The surface this nanobody covers, on a DUF3127 domain-containing protein from Deinococcales, is a stretch of β-strands and a short loop, where hydrophobic side chains lie among charged ones and exposed backbone. All structures and effects described here come from computation, not from experiment.

The target: MFGLFGRKKTAANPYVKQEDSQTFRVRVRTLRHGDVVEFRFTKAAHIGVDEGGGYLFRKPVVSSEHFDRGELVVRFDARYNVTATEGEGVEFIPVSEWV

The starting nanobody: QVQLVESGGGLVQAGGSLRLSCAVSGRTFSINFVGWFRQAPGKEREFVATILLRKDKALYADSVKGRFTISRDTAKNMVFLQMNSLKIEDTALYYCAVLLSKPDNVPLDDFDYDYWGQGTQVTVSS

Backbone model:
Amino acid sequence: MFGLFGRKKTAANPYVKQEDSQTFRVRVRTLRHGDVVEFRFTKAAHIGVDEGGGYLFRKPVVSSEHFDRGELVVRFDARYNVTATEGEGVEFIPVSEWV
Amino acid sequence: QVQLVESGGGLVQAGGSLRLSCAVSGRTFSINFVGWFRQAPGKEREFVATILLRKDKALYADSVKGRFTISRDTAKNMVFLQMNSLKIEDTALYYCAVLLSKPDNVPLDDFDYDYWGQGTQVTVSS
């Protein structure tokens, strides 16, 4: 198991894939029609400062297939460990389920 | 390549209406989205509306929802922006843009689009 259960990682989150030291990837599924939307984002370009010394990535979602609306938030601590994933109108897809 | 020409801009009184046109030519068979953006003096270019051509389905910025309507004429390779109940704040240079790829998220940023027109000026007076 590659995710949280298969090996020990600092605060690993099953929904956020870190591709390198700067880059993260998530996939969400819209609740209305089940459309899959993927976002790739980086520390420098896309992640902002959160209260309490952490960071966040906030992204409005509008799926291109059905125009399903939602919003996602990924929260990080000061060391960029994921502390929360939050979805409105969408749900995060576990990385272990990505094909 | 793809060429875009906007027209229909001009001077209009607040509360009035104006219809912008975007003529699209060149290799048009692969266009997925046509969007409208605007830029007022001293401001960044901002999203106004976009249409997914395959499904004839549109998305609007909150600031124009209910007042602006994006539409198309498939036979003429034309996309339109009908602007009603115009406000002074709508004064800007209006651009159309196209995206050729099939994104999974509706393209809301100007960076998402491949080709751009030169713009048409809309000026709303009191």

Residues are numbered sequentially along each chain, not by an antibody scheme. Each variant is built on and compared with the reference, the best design up to that point.

The nanobody's Asp104, in CDR3, rests against the target's Val37 and hydrogen-bonds to Ser64 and the backbone of Glu38. Is Asp104→Glu predicted to weaken or strengthen binding? To weaken it greatly. The variant has no reliable modelled placement, so its contacts are unknown. The longer side chain may not fit a site so close to the target's backbone.

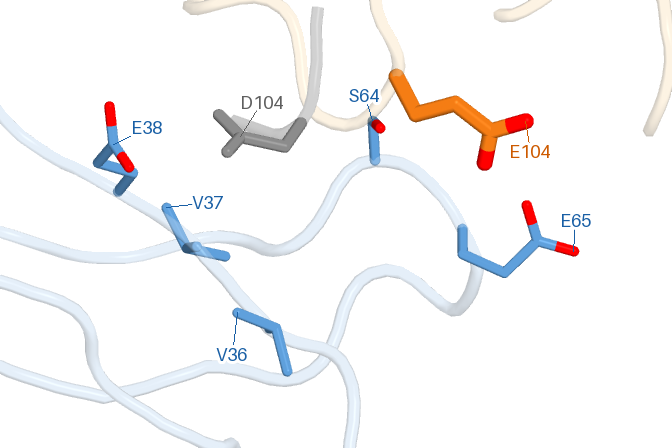
Asp104→Glu laid onto the earlier design's pose near the target's Val37, Glu38 and Ser64, with the old side chain gray, the new one orange and target residues blue. In every panel, a dashed line is a polar contact in that particular model; some don't hold up in repeat predictions, and the text doesn't count them.

Does Asp104→Thr, together with Phe111→Tyr at a CDR3 position with no steady target contact, improve predicted binding? Yes, and this pair becomes the reference. Thr104 keeps the aspartate's contacts, while Tyr111 grazes the target's His46 and Lys59. Removing a negative charge near the target's Glu38 could help, as could the tyrosine's contacts, but their effects cannot be separated.

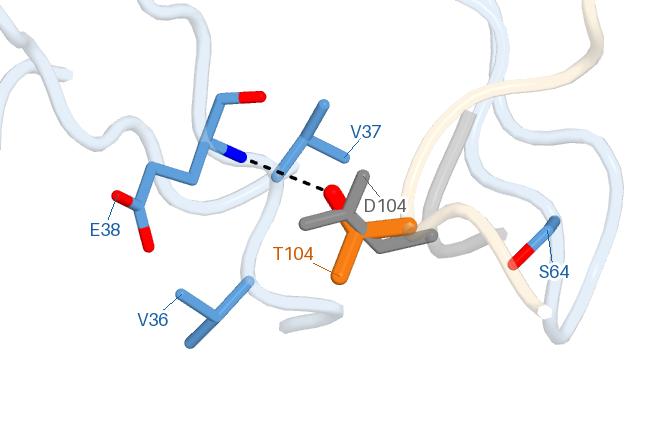
Asp104→Thr with the target's Val36, Val37, Glu38 and Ser64.

In CDR2, Lys55 forms a salt bridge with the target's Glu65 and hydrogen-bonds to its backbone. Would one expect Lys55→Arg, combined with Thr104→Leu beside the target's Val37 and Glu38, to bind less well than the reference? Yes, much weaker binding is expected. Arg55 keeps the lysine's interactions, but Leu104 loses Val37 and the bond to Glu38. The nanobody's Lys57 and Leu108 also lose contacts, with His66 and Pro60 respectively. Leucine's lack of a hydroxyl is a plausible cause, though arginine may contribute.

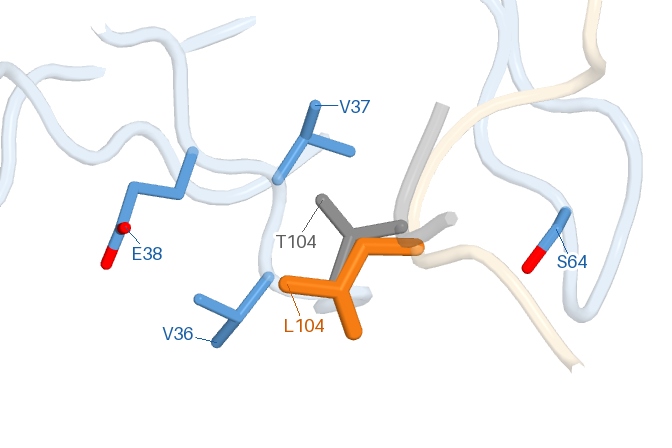
Thr104→Leu with the target's Val36, Val37, Glu38 and Ser64.

Asp109, in CDR3, makes a salt bridge with the target's Lys59. Does Asp109→Glu weaken or strengthen binding? Neither; the prediction holds steady, and the reference stays. The bridge survives, although the nanobody's Leu59 and Leu108 slip off the target's Phe67 and Pro60. A flexible lysine can probably meet an acid of either length.

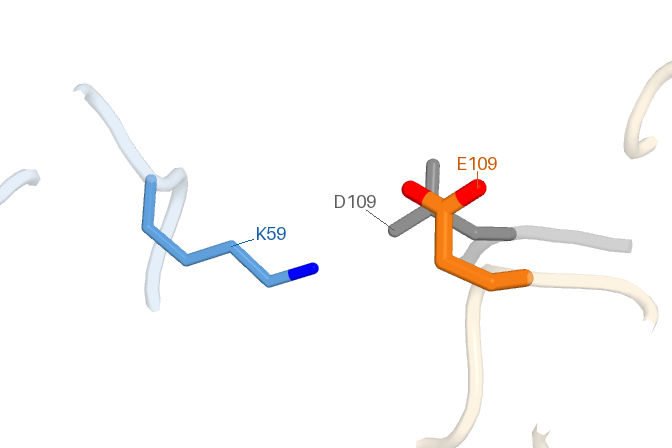
Asp109→Glu with the target's Lys59.

Pro103, in CDR3, hydrogen-bonds through its backbone to the target's Ser64. Does Pro103→Ser improve binding? The prediction is yes, and serine is carried forward. The same bond remains and no new contact explains the gain. Removing proline's ring may let the loop settle more comfortably.

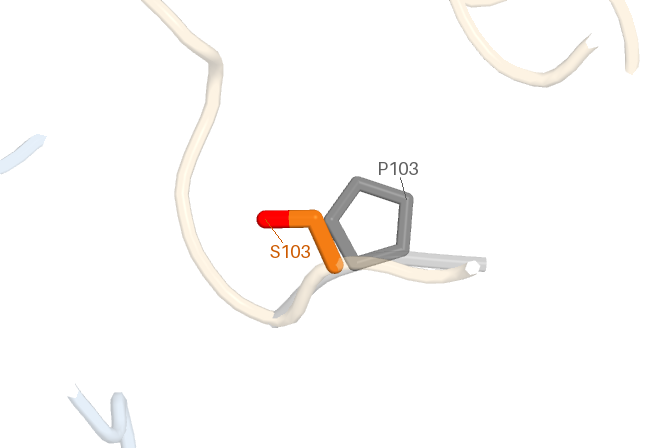
Pro103→Ser, with no target residue close enough to be drawn.

Its neighbor Lys102 has no lasting contact with the target. Would one expect Lys102→Arg to bind less well? No, comparable binding is expected, and lysine stays. Arginine finds no partner either, so exchanging these positive side chains probably matters little.

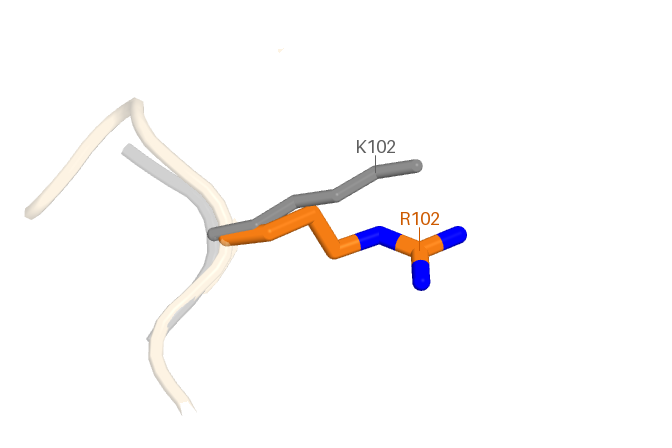
Lys102→Arg, with no target residue near enough to show.

Asn105, in CDR3, lies against the target's Val37 and Phe39 and hydrogen-bonds to the backbone of Val62. Does Asn105→His weaken or strengthen predicted binding? Neither, so the reference is unchanged. Histidine keeps the hydrophobic neighbors but drops the hydrogen bond, and the nanobody's Val106 loses its side-on contact with Ser64. The ring's packing may offset those losses.

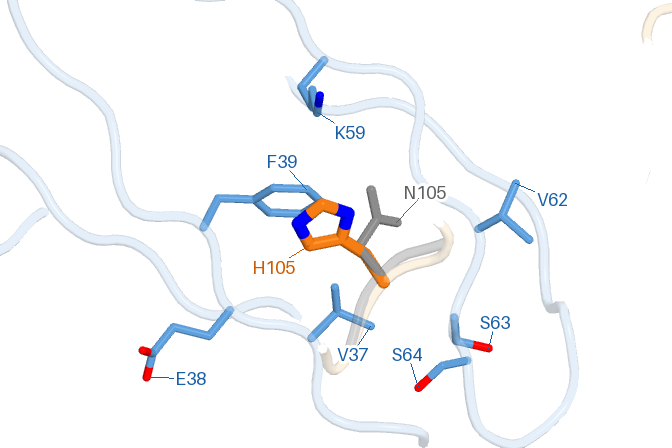
Asn105→His among the target's Val37, Phe39 and Val62.

Phe33, in CDR1, only brushes the target's Ser64. Does Phe33→His improve binding? No, it is computed to be roughly neutral and is not kept. Histidine makes the same faint contact, while Val106 again eases away from Ser64. This position seems to contribute little.

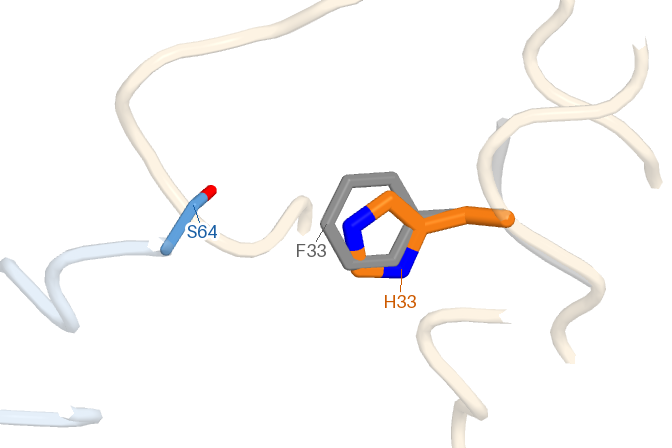
Phe33→His with the target's Ser64.

Leu52, in CDR2, sits against the target's Phe67. Would one expect Leu52→Asn to bind less well? Yes, weaker binding is expected. Asparagine leaves Phe67 and just reaches Ser64. The nanobody's Asn105 gains a backbone bond to Ser64, but Lys55 loses its bond to the Glu65 backbone, and Val106 and Leu108 lose packing contacts. A polar amide is probably a poor substitute for leucine against an aromatic ring.

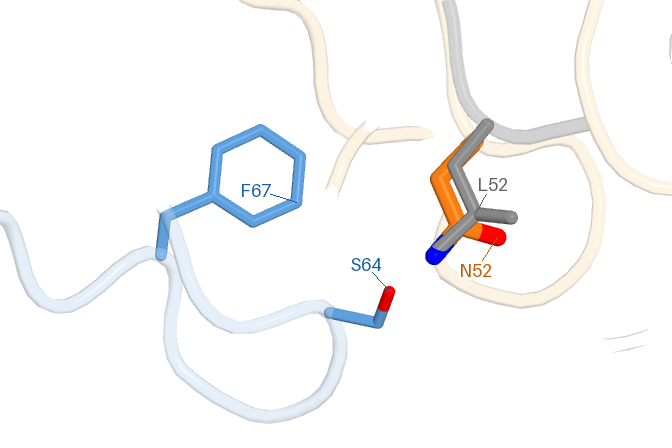
Leu52→Asn with the target's Ser64 and Phe67.

Lys57, also in CDR2, leans on Phe67 as well. Does combining Lys57→Asn with Leu52→Asn weaken or strengthen binding? It weakens predicted binding sharply. Asn52 again abandons Phe67, while Asn57 still touches it. Since Leu52→Asn alone costs less, losing lysine's long chain or its charge probably adds to the damage.

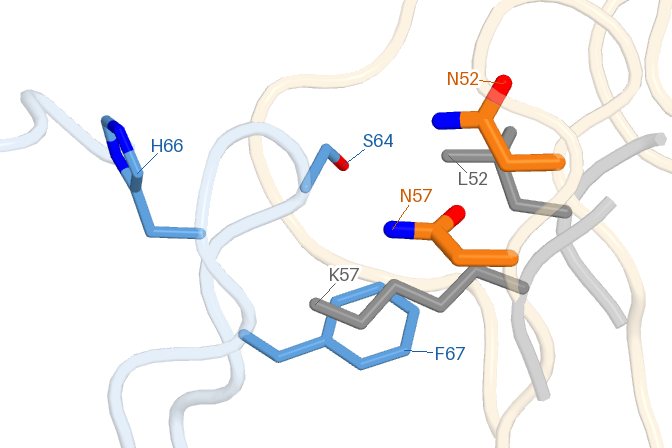
Lys57→Asn and Leu52→Asn with the target's Ser64, His66 and Phe67.

Val106, in CDR3, pairs backbone to backbone with the target's Val62 and nestles among Val62, Ser64 and Phe67. Does Val106→Ile, together with Thr104→Leu at the Val37 and Glu38 site, improve binding? No, it makes predicted binding far worse. Ile106 keeps valine's contacts and adds Ser63. Leu104 touches Val37 this time but still lacks the bond to Glu38. Both leucine variants lose that bond and fare badly, which points to position 104, although leucine is never tested alone.

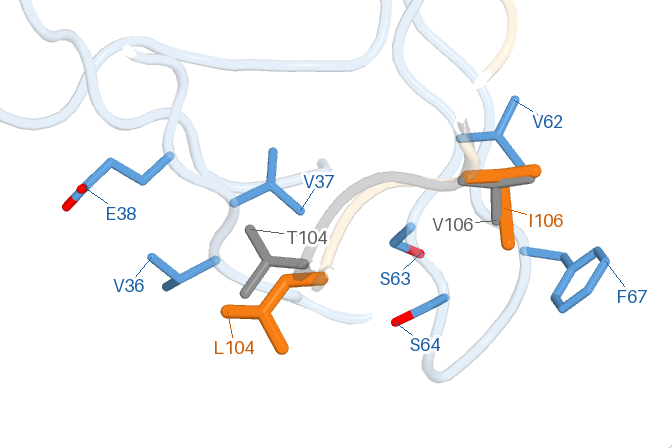
Thr104→Leu and Val106→Ile with the target's Val37, Glu38, Val62, Ser63, Ser64 and Phe67.

Would one expect Asn105→Tyr, replacing the amide that touches the target's Val37 and Phe39 and bonds to Val62, to bind less well? No, better binding is expected, and this becomes the reference. Like histidine, tyrosine keeps Val37 and Phe39, gives up the hydrogen bond and loosens Val106 against Ser64. The contacts do not distinguish them, but tyrosine's larger, more hydrophobic ring probably covers this patch better.

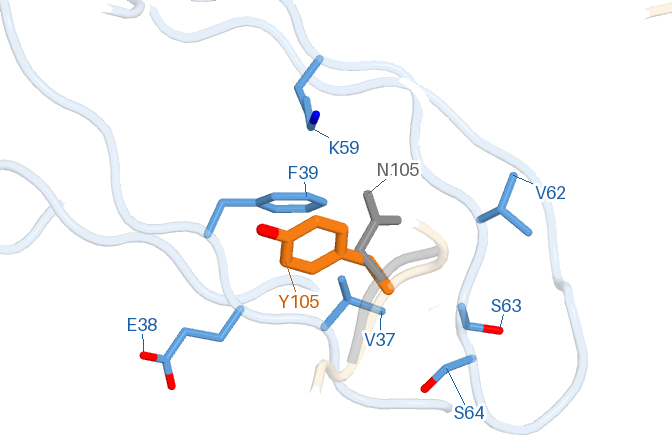
Asn105→Tyr among the target's Val37, Phe39 and Val62.

Leu108, in CDR3, rests on the target's Pro60. Does Leu108→Ile weaken or strengthen binding? Neither, by prediction, so leucine stays. Isoleucine holds the same contact, and Val106 closes up against Ser64 again. Either hydrophobic shape appears to suit the proline ring.

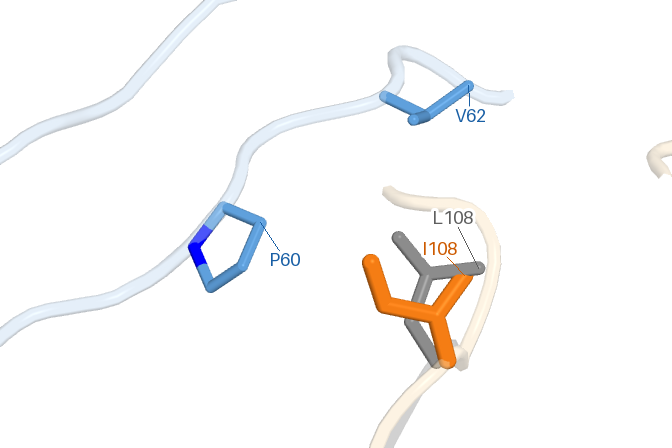
Leu108→Ile with the target's Pro60 and Val62.

Asp112, in CDR3, also forms a salt bridge with the target's Lys59. Does Asp112→Gly improve predicted binding? No, it is roughly neutral, and aspartate remains. Glycine makes no steady contact, so the bridge seems dispensable, perhaps because Asp109 already pairs with that lysine.

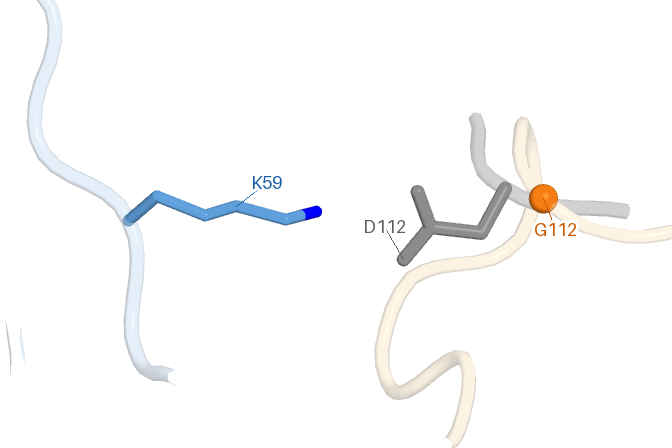
Asp112→Gly with the target's Lys59.

Would one expect Phe33→Tyr, at the ring that skims the target's Ser64, to bind less well? No, comparable binding is expected, and phenylalanine stays. Tyr33 hydrogen-bonds to Ser64, and the nanobody's Tyr105 gains contact with Lys59 and a backbone bond to Ser64, while Thr104 loses such a bond. The rearranged interactions may simply balance out.

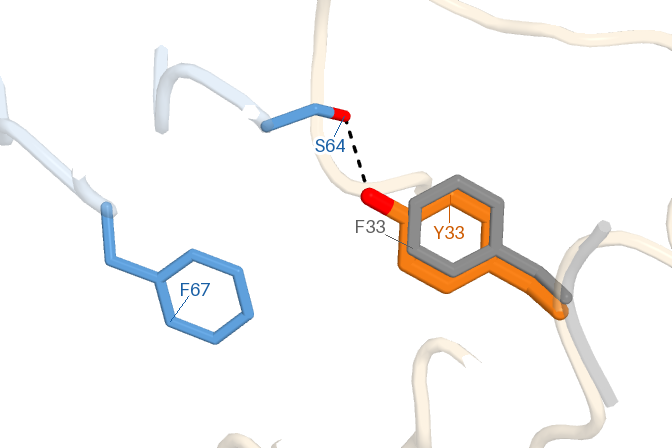
Phe33→Tyr with the target's Ser64 and Phe67.

Ser103 bonds to the target's Ser64 through its backbone. Does Ser103→Gly weaken or strengthen binding? Neither; predicted binding is steady, and serine is retained. Glycine keeps the bond, and the nanobody's Lys55 gains one to the Ser64 backbone. This suggests that serine's earlier advantage comes from removing proline rather than adding a hydroxyl.

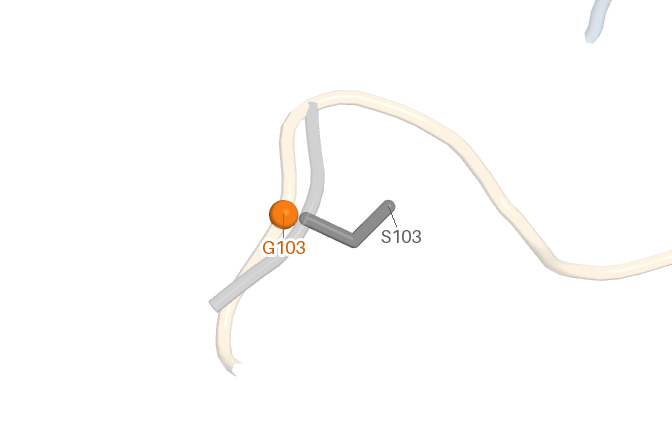
Ser103→Gly, with no target residue close enough to appear.

The best design carries Pro103→Ser, Asp104→Thr, Asn105→Tyr and Phe111→Tyr, all in CDR3. It is predicted to bind far better than the starting nanobody, with a confidently modelled interface.

Its sequence: QVQLVESGGGLVQAGGSLRLSCAVSGRTFSINFVGWFRQAPGKEREFVATILLRKDKALYADSVKGRFTISRDTAKNMVFLQMNSLKIEDTALYYCAVLLSKSTYVPLDDYDYDYWGQGTQVTVSS

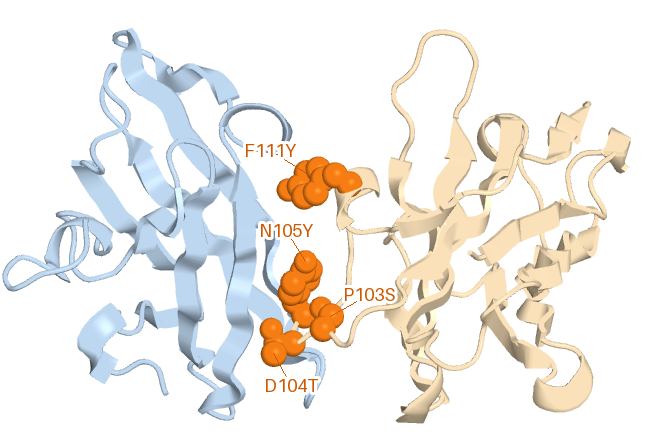
The whole final complex, with the target pale blue, the nanobody pale orange and the side chains that differ from the start as orange spheres.

The predictions favor a CDR3 whose backbone, from 103 to 106, hydrogen-bonds to the target's Val62 and Ser64. Along it, they favor serine or glycine over proline at 103, a compact polar residue such as threonine at 104 to reach the Glu38 backbone, and a large aromatic at 105 over Val37 and Phe39. The best design also places valine at 106 against Val62 and Phe67, a hydrophobic side chain at 108 on Pro60, and Tyr111 against His46 and Lys59. The target's Lys59 accepts either acid at 109, while the acid at 112 appears optional.

In CDR2, the predictions favor keeping Leu52 and probably Lys57 against the target's Phe67, with Lys55 left paired to Glu65. Positions 33 and 102 tolerate the changes tried. The choices to avoid are asparagine at 52, especially with another at 57, and longer side chains at 104: glutamate and probably leucine.